# Shaping a minibinder for a Saccharibacillus thioredoxin

Our starting design has 66 residues: two helices and a long connecting loop, all resting against the target, thiol reductase thioredoxin from Saccharibacillus. Every structure and binding outcome here is predicted by computer, not measured.

Target: MRETTEKELGGWIEAGERQIIVFGHTPFCGTCKAARRMLEVVEQMRSDIDIYALDLNFAPAFIERYRIGSTPSLSVFEPGNREPRTVYAMRSVPRLLDFIEDSAG

Starting design: SKEEKARILFKLNDEMYEDLKRGEFAANPPDPNNPYGSLPPSSRPKPYTLEDLKENDRDIPEYLRR

Co-folded model of the target and the binder:
Amino acid sequence: MRETTEKELGGWIEAGERQIIVFGHTPFCGTCKAARRMLEVVEQMRSDIDIYALDLNFAPAFIERYRIGSTPSLSVFEPGNREPRTVYAMRSVPRLLDFIEDSAG
Amino acid sequence: SKEEKARILFKLNDEMYEDLKRGEFAANPPDPNNPYGSLPPSSRPKPYTLEDLKENDRDIPEYLRR
């Protein structure tokens, strides 16, 4: 899973050329460890899914703009859409796959 | 393949069960440098629990049927 910055993400979201999937985390978050393990398996199972990790301690503009309410978070920006779908309940790999693939949201 | 997906998911469950027993998934207290201070109270991090892991275990067989 690749680490990124809010500046890099902002450029990709504005371009809107592809799906952007963001894992919001902090270094002292035990539930973030569980979520990271599951999301790494998501990437292992689906080579067409790339997830970017964002350290929320260094992303205050991202938090404010996209109203990130908790850690861990998973935010999905569909191509051409600047408003994400965000989930905070990181329960299982199958549920995370369903959330990522839900284009209706 | 289904067999490979099953192996990957069950291996993950086993590893997470061991990490749960070690207390690796406890909810952390708020970081003093954390922007969470502006967040609603209902948005606080939640621990990953044994109930969550049991639900993960139930989700795996259903996923493999699709």

The binder's first helix lays L9, L12 and M16 across target M38, V41, M45 and V93. Its loop reaches target F28 and T71, and its second helix faces target R91 through D98. Residues belong to the binder unless marked as the target's.

## The helices and the loop between them

Should K11E with D14I bind worse than the starting design?

Prediction: Yes, worse. Neither original residue holds a steady contact, so the contacts do not explain why this variant cannot be placed reliably.

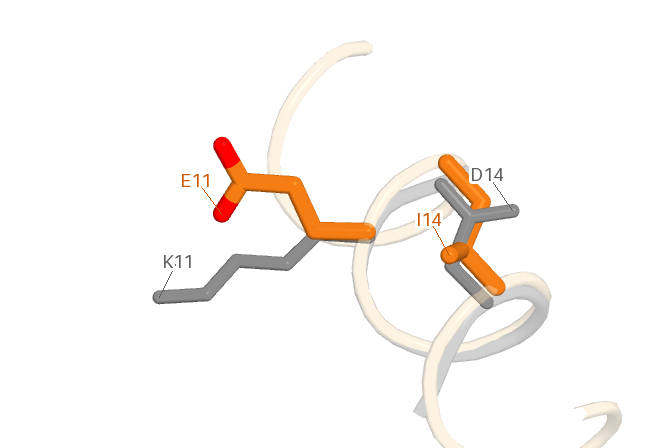
K11E and D14I, with old side chains gray and new ones orange; target residues, blue elsewhere, are too distant to appear. The close-ups each come from a single predicted structure, whose polar contacts are dashed; some don't hold up in repeat predictions, and the text doesn't count them.

What do N33H and D59Y do to binding?

Prediction: Decline. The variant's placement is uncertain. N33 has no steady partner, but D59 hydrogen-bonds to target S92 and pairs with target R95, so losing its charge is a plausible cost.

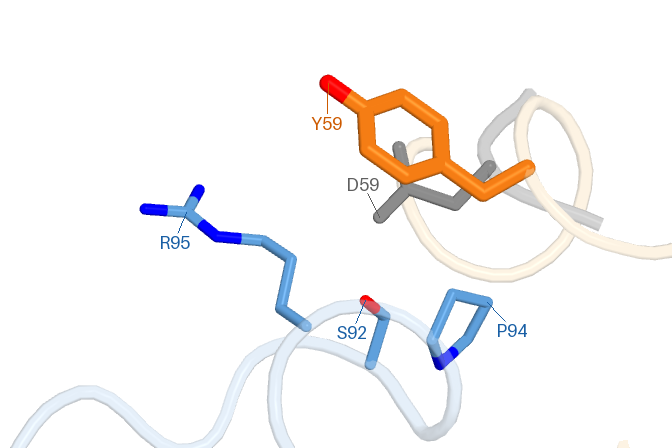
D59Y beside target S92, P94 and R95.

Is the binder improved by L9I with N56Y?

Prediction: It appears not; binding worsens sharply. L9 rests on target M45 and V93, and N56 on target S92. Altered branching or a bulky ring might fit poorly, but no dependable complex emerges to tell us.

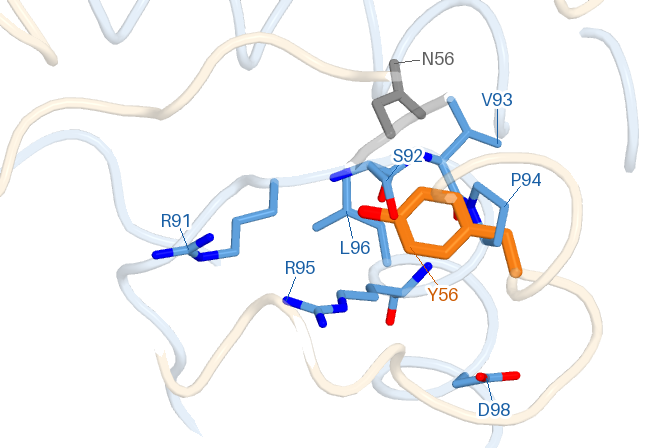
N56Y, overlaid on the earlier pose, near target R91, S92 and V93.

Should we prioritize Y36N with P47G?

Prediction: No particular reason; binding is about unchanged. Position 36 lets go of target T26 and T71, suggesting those contacts are dispensable, while position 47 still grazes target T31. The starting design remains the running best.

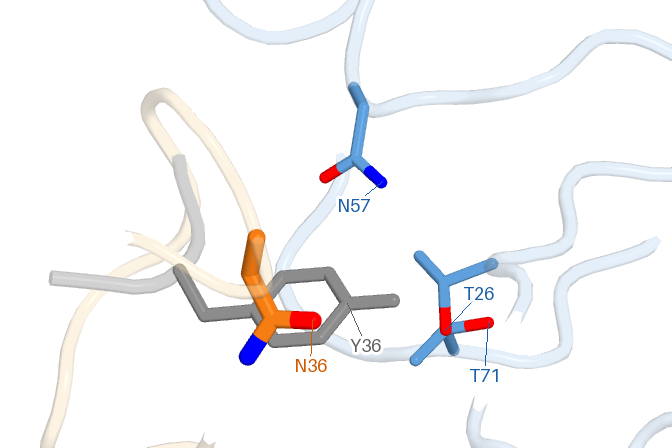
Y36N near target T26, N57 and T71, with the old binder overlaid on the new pose.

Should S38F with N56Q bind worse than the running best?

Prediction: No, better. F38 reaches target P60, where serine had no steady contact. Q56 keeps target S92 and, being one carbon longer, can hydrogen-bond to the backbone of target V93. Either swap may help, and both are carried forward.

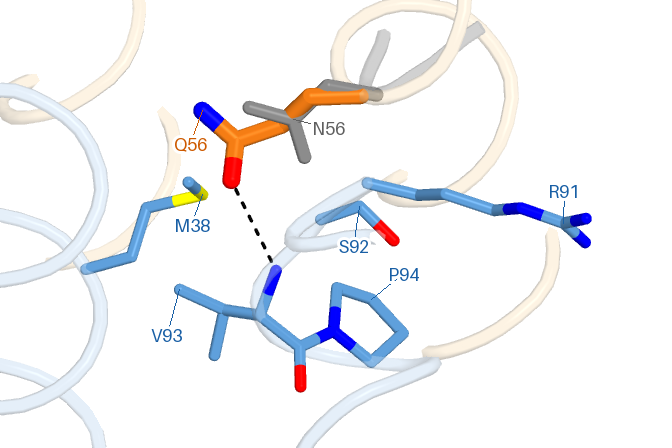
N56Q beside target M38, S92 and V93.

What verdict describes binding after A27Y with K46N?

Prediction: Decline, and a steep one. A27 skims target F28 and G30, while K46 makes a backbone hydrogen bond to target T31. Tyrosine might crowd the loop, though without a trustworthy pose that is conjecture.

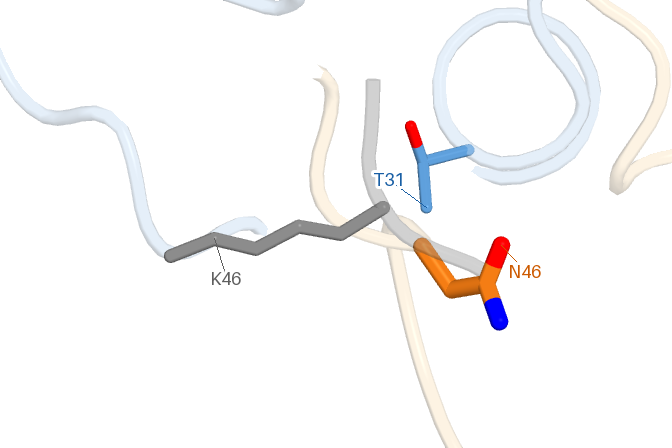
K46N, overlaid on the earlier pose, near target T31.

## Around the first helix

Do L9G and D31H improve the binder?

Prediction: It appears not; binding is far worse. The variant finds no clear seat. D31 only brushes target F28, whereas glycine removes the side chain covering target M45 and V93 and may loosen the helix.

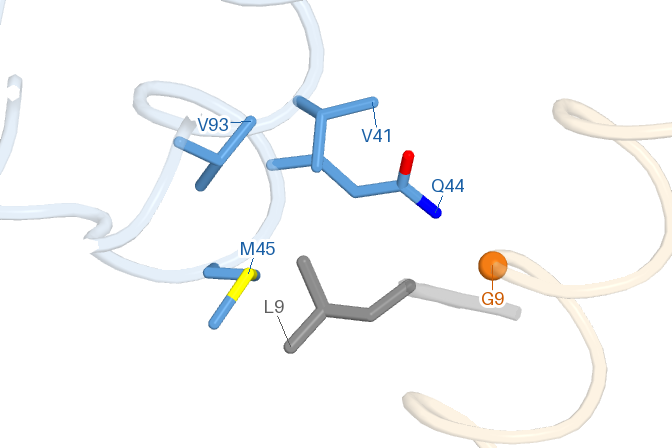
L9G, overlaid on the earlier pose, near target V41, M45 and V93.

Does D19A with P61K deserve priority?

Prediction: Yes; binding rises. Target R37 loses its salt bridges to D19 and E15, instead pairing with E24 and leaning on F25, though the like-charged R22 is now nearby. Position 61 has no steady contact either way, but replacing proline may stabilize the second helix. This round cannot separate those effects; both swaps join the running best.

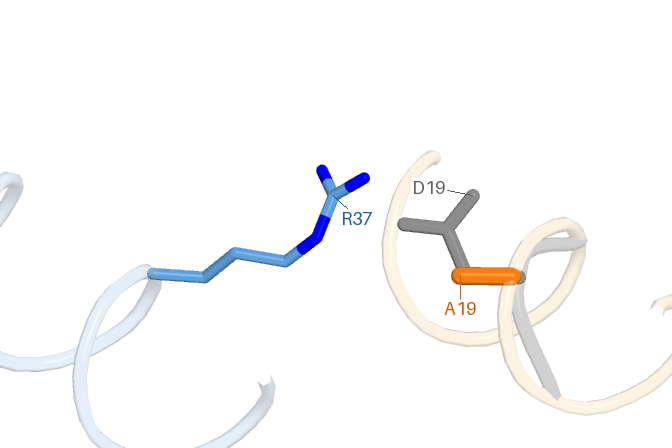
D19A beside target R37.

Should we expect weaker binding from L9Q with A26G?

Prediction: Yes, far weaker. Q9 leaves target M45 for target S92, V93 and P94, hydrogen-bonding to the V93 backbone, and G26 gains a backbone bond to target G30. New hydrogen bonds may not repay the cost of a polar group in a greasy patch, or of a floppier loop.

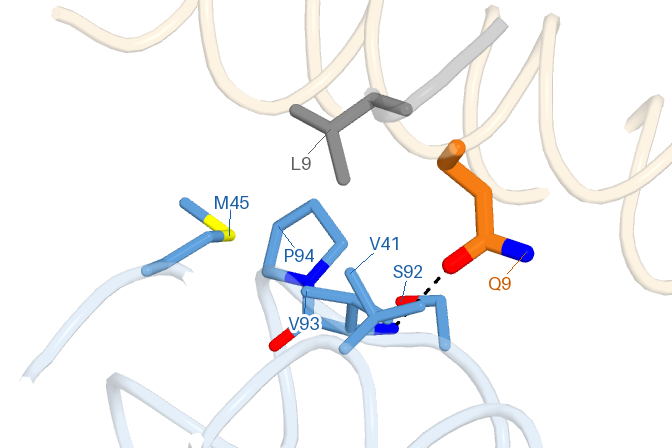
L9Q among target M45, S92, V93 and P94.

What is the effect of L12F with K46E?

Prediction: None, roughly. F12 keeps target R37, M38 and V41 and adds target V93, while M16 and Q56 slip off target M38, perhaps an even trade. Position 46 keeps its backbone bond to target T31 despite the reversed charge. Neither swap is kept.

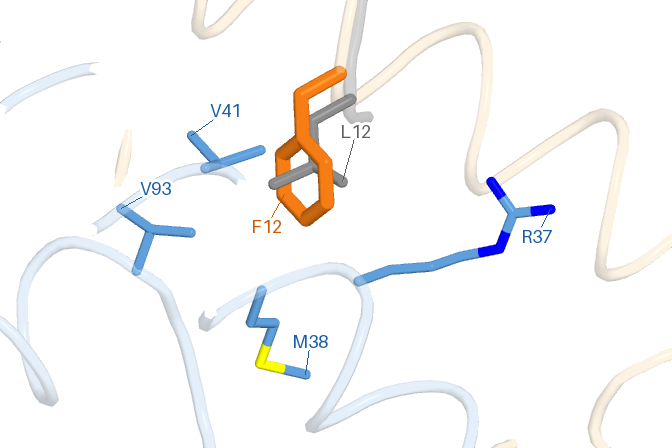
L12F among target R37, M38, V41 and V93.

## The loop and its flanking contacts

Is the binder improved by D31Y with Y48L?

Prediction: It appears not; little changes. Position 31 eases away from target F28, and L48 keeps target A34 but loses target M38. A new backbone bond between A26 and target G30 may compensate. The running best stands.

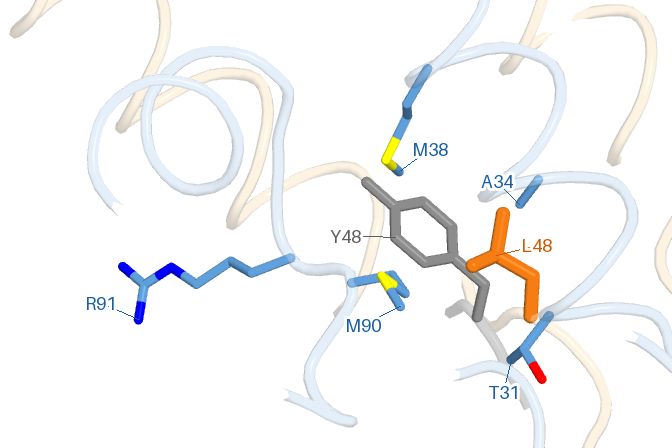
Y48L near target A34, M38 and R91.

Should F38Y with Q56N move up our queue?

Prediction: No; binding falls. Y38 settles against target P60 and I63, whereas F38 by now only grazes target N57. The shorter N56 loses target M38 and the backbone bond to target V93. That suggests glutamine's reach matters, although position 38 again changes alongside it.

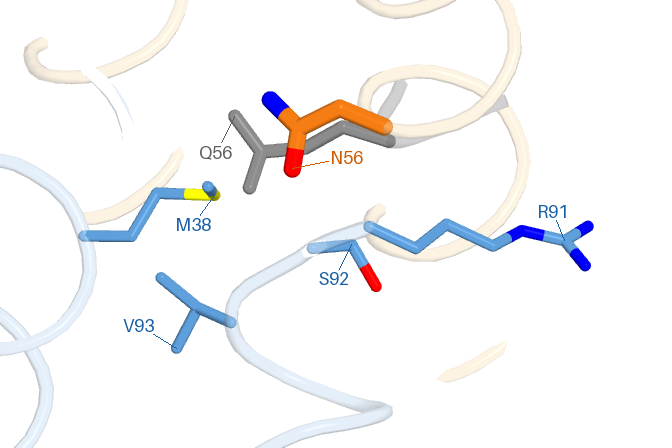
Q56N beside target M38, S92 and V93.

Should L20Y with L39P bind worse than the running best?

Prediction: No, better. Position 20 has no steady partner before or after. L39 skims target T26 and I68, while P39 sits on target T71, and neighboring F38 gains target I68, G69 and S70. Proline may hold the loop in a useful shape, though its effect is not isolated. Both swaps go forward.

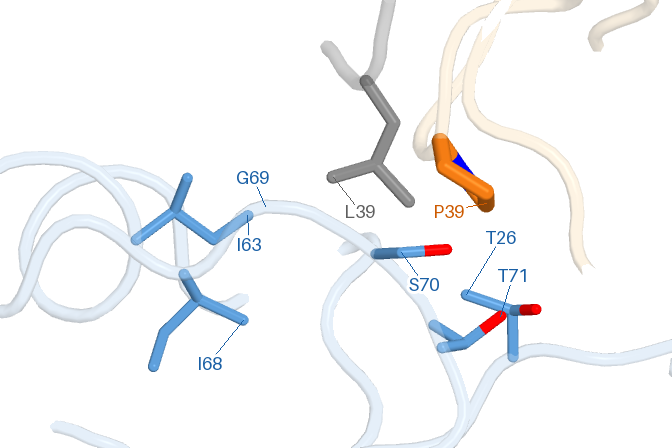
L39P near target T26, I68 and T71.

Which word sums up the binding effect of P29F with Y63L?

Prediction: None, or nearly so. F29 turns a glancing contact with target F28 into packing and a backbone bond. L63 keeps target P94 but gives up target M45 and L97. Gain and loss may cancel, and we keep neither swap.

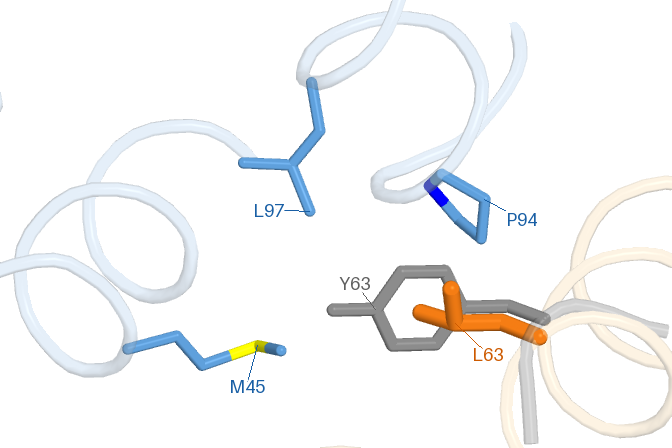
Y63L beside target M45, P94 and L97.

Do A19I and P39V make a better binder?

Prediction: It appears not; binding worsens greatly. V39 loses target T71, and position 19 brushes target K33 instead of R37. Target R37 abandons E24 and F25 for E15. Either that rearrangement or a looser loop could be responsible.

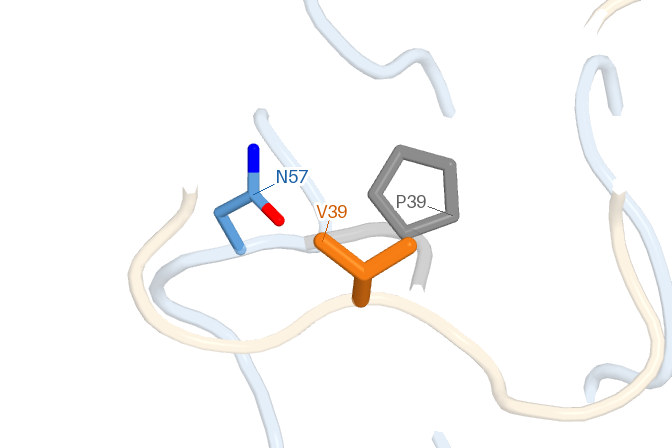
P39V near target N57, with the old binder overlaid on the new pose.

Should we give priority to F25Y with Y63F?

Prediction: No particular reason; binding stays about level. F63 retains target M45, P94 and L97, suggesting the hydroxyl is unnecessary. Y25 keeps target K33 and A34 but releases target R37, which trades E24 for E15. Neither swap is adopted.

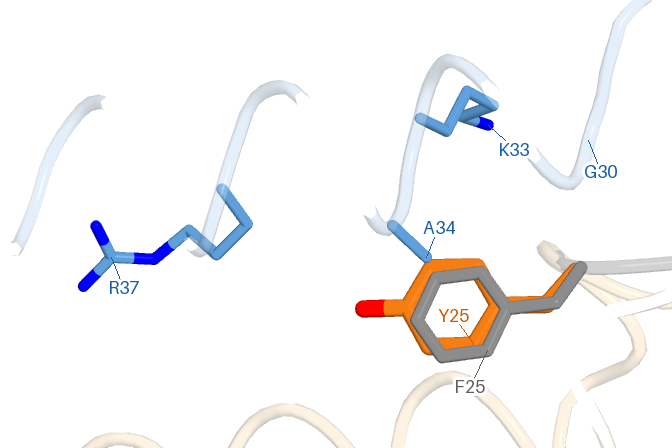
F25Y near target K33, A34 and R37.

## The whole interface

The best design comes from round 13 and carries D19A, L20Y, S38F, L39P, N56Q and P61K. It is predicted to bind far better than the start, with a confidently modelled interface.

Final design: SKEEKARILFKLNDEMYEAYKRGEFAANPPDPNNPYGFPPPSSRPKPYTLEDLKEQDRDIKEYLRR

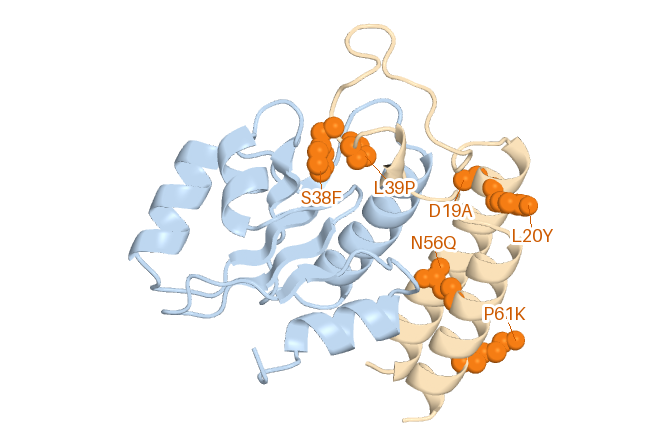
The final complex, target pale blue and binder pale orange, with side chains changed from the start as orange spheres.

So what does this target want? The predictions favor hydrophobic side chains at binder positions 9, 12 and 16, covering target M38, V41, M45 and V93. Leucine looks safest at 9, while 12 tolerates phenylalanine. In the loop, they favor aromatic F38 beside rigid P39 against target I68 through T71. Near target R37, they favor a small residue at 19, with acidic E24 and aromatic F25 engaging the arginine. On the second helix, they favor glutamine at 56 to reach the backbone of target V93, an acid at 59 for target R91 and R95, and a hydrophobic side chain at 63.

The predictions argue against glycine, glutamine or isoleucine at 9, tyrosine at 27, 56 or 59, and isoleucine at 19 with valine at 39. Because every round changes a pair of residues, each single-position preference remains an inference.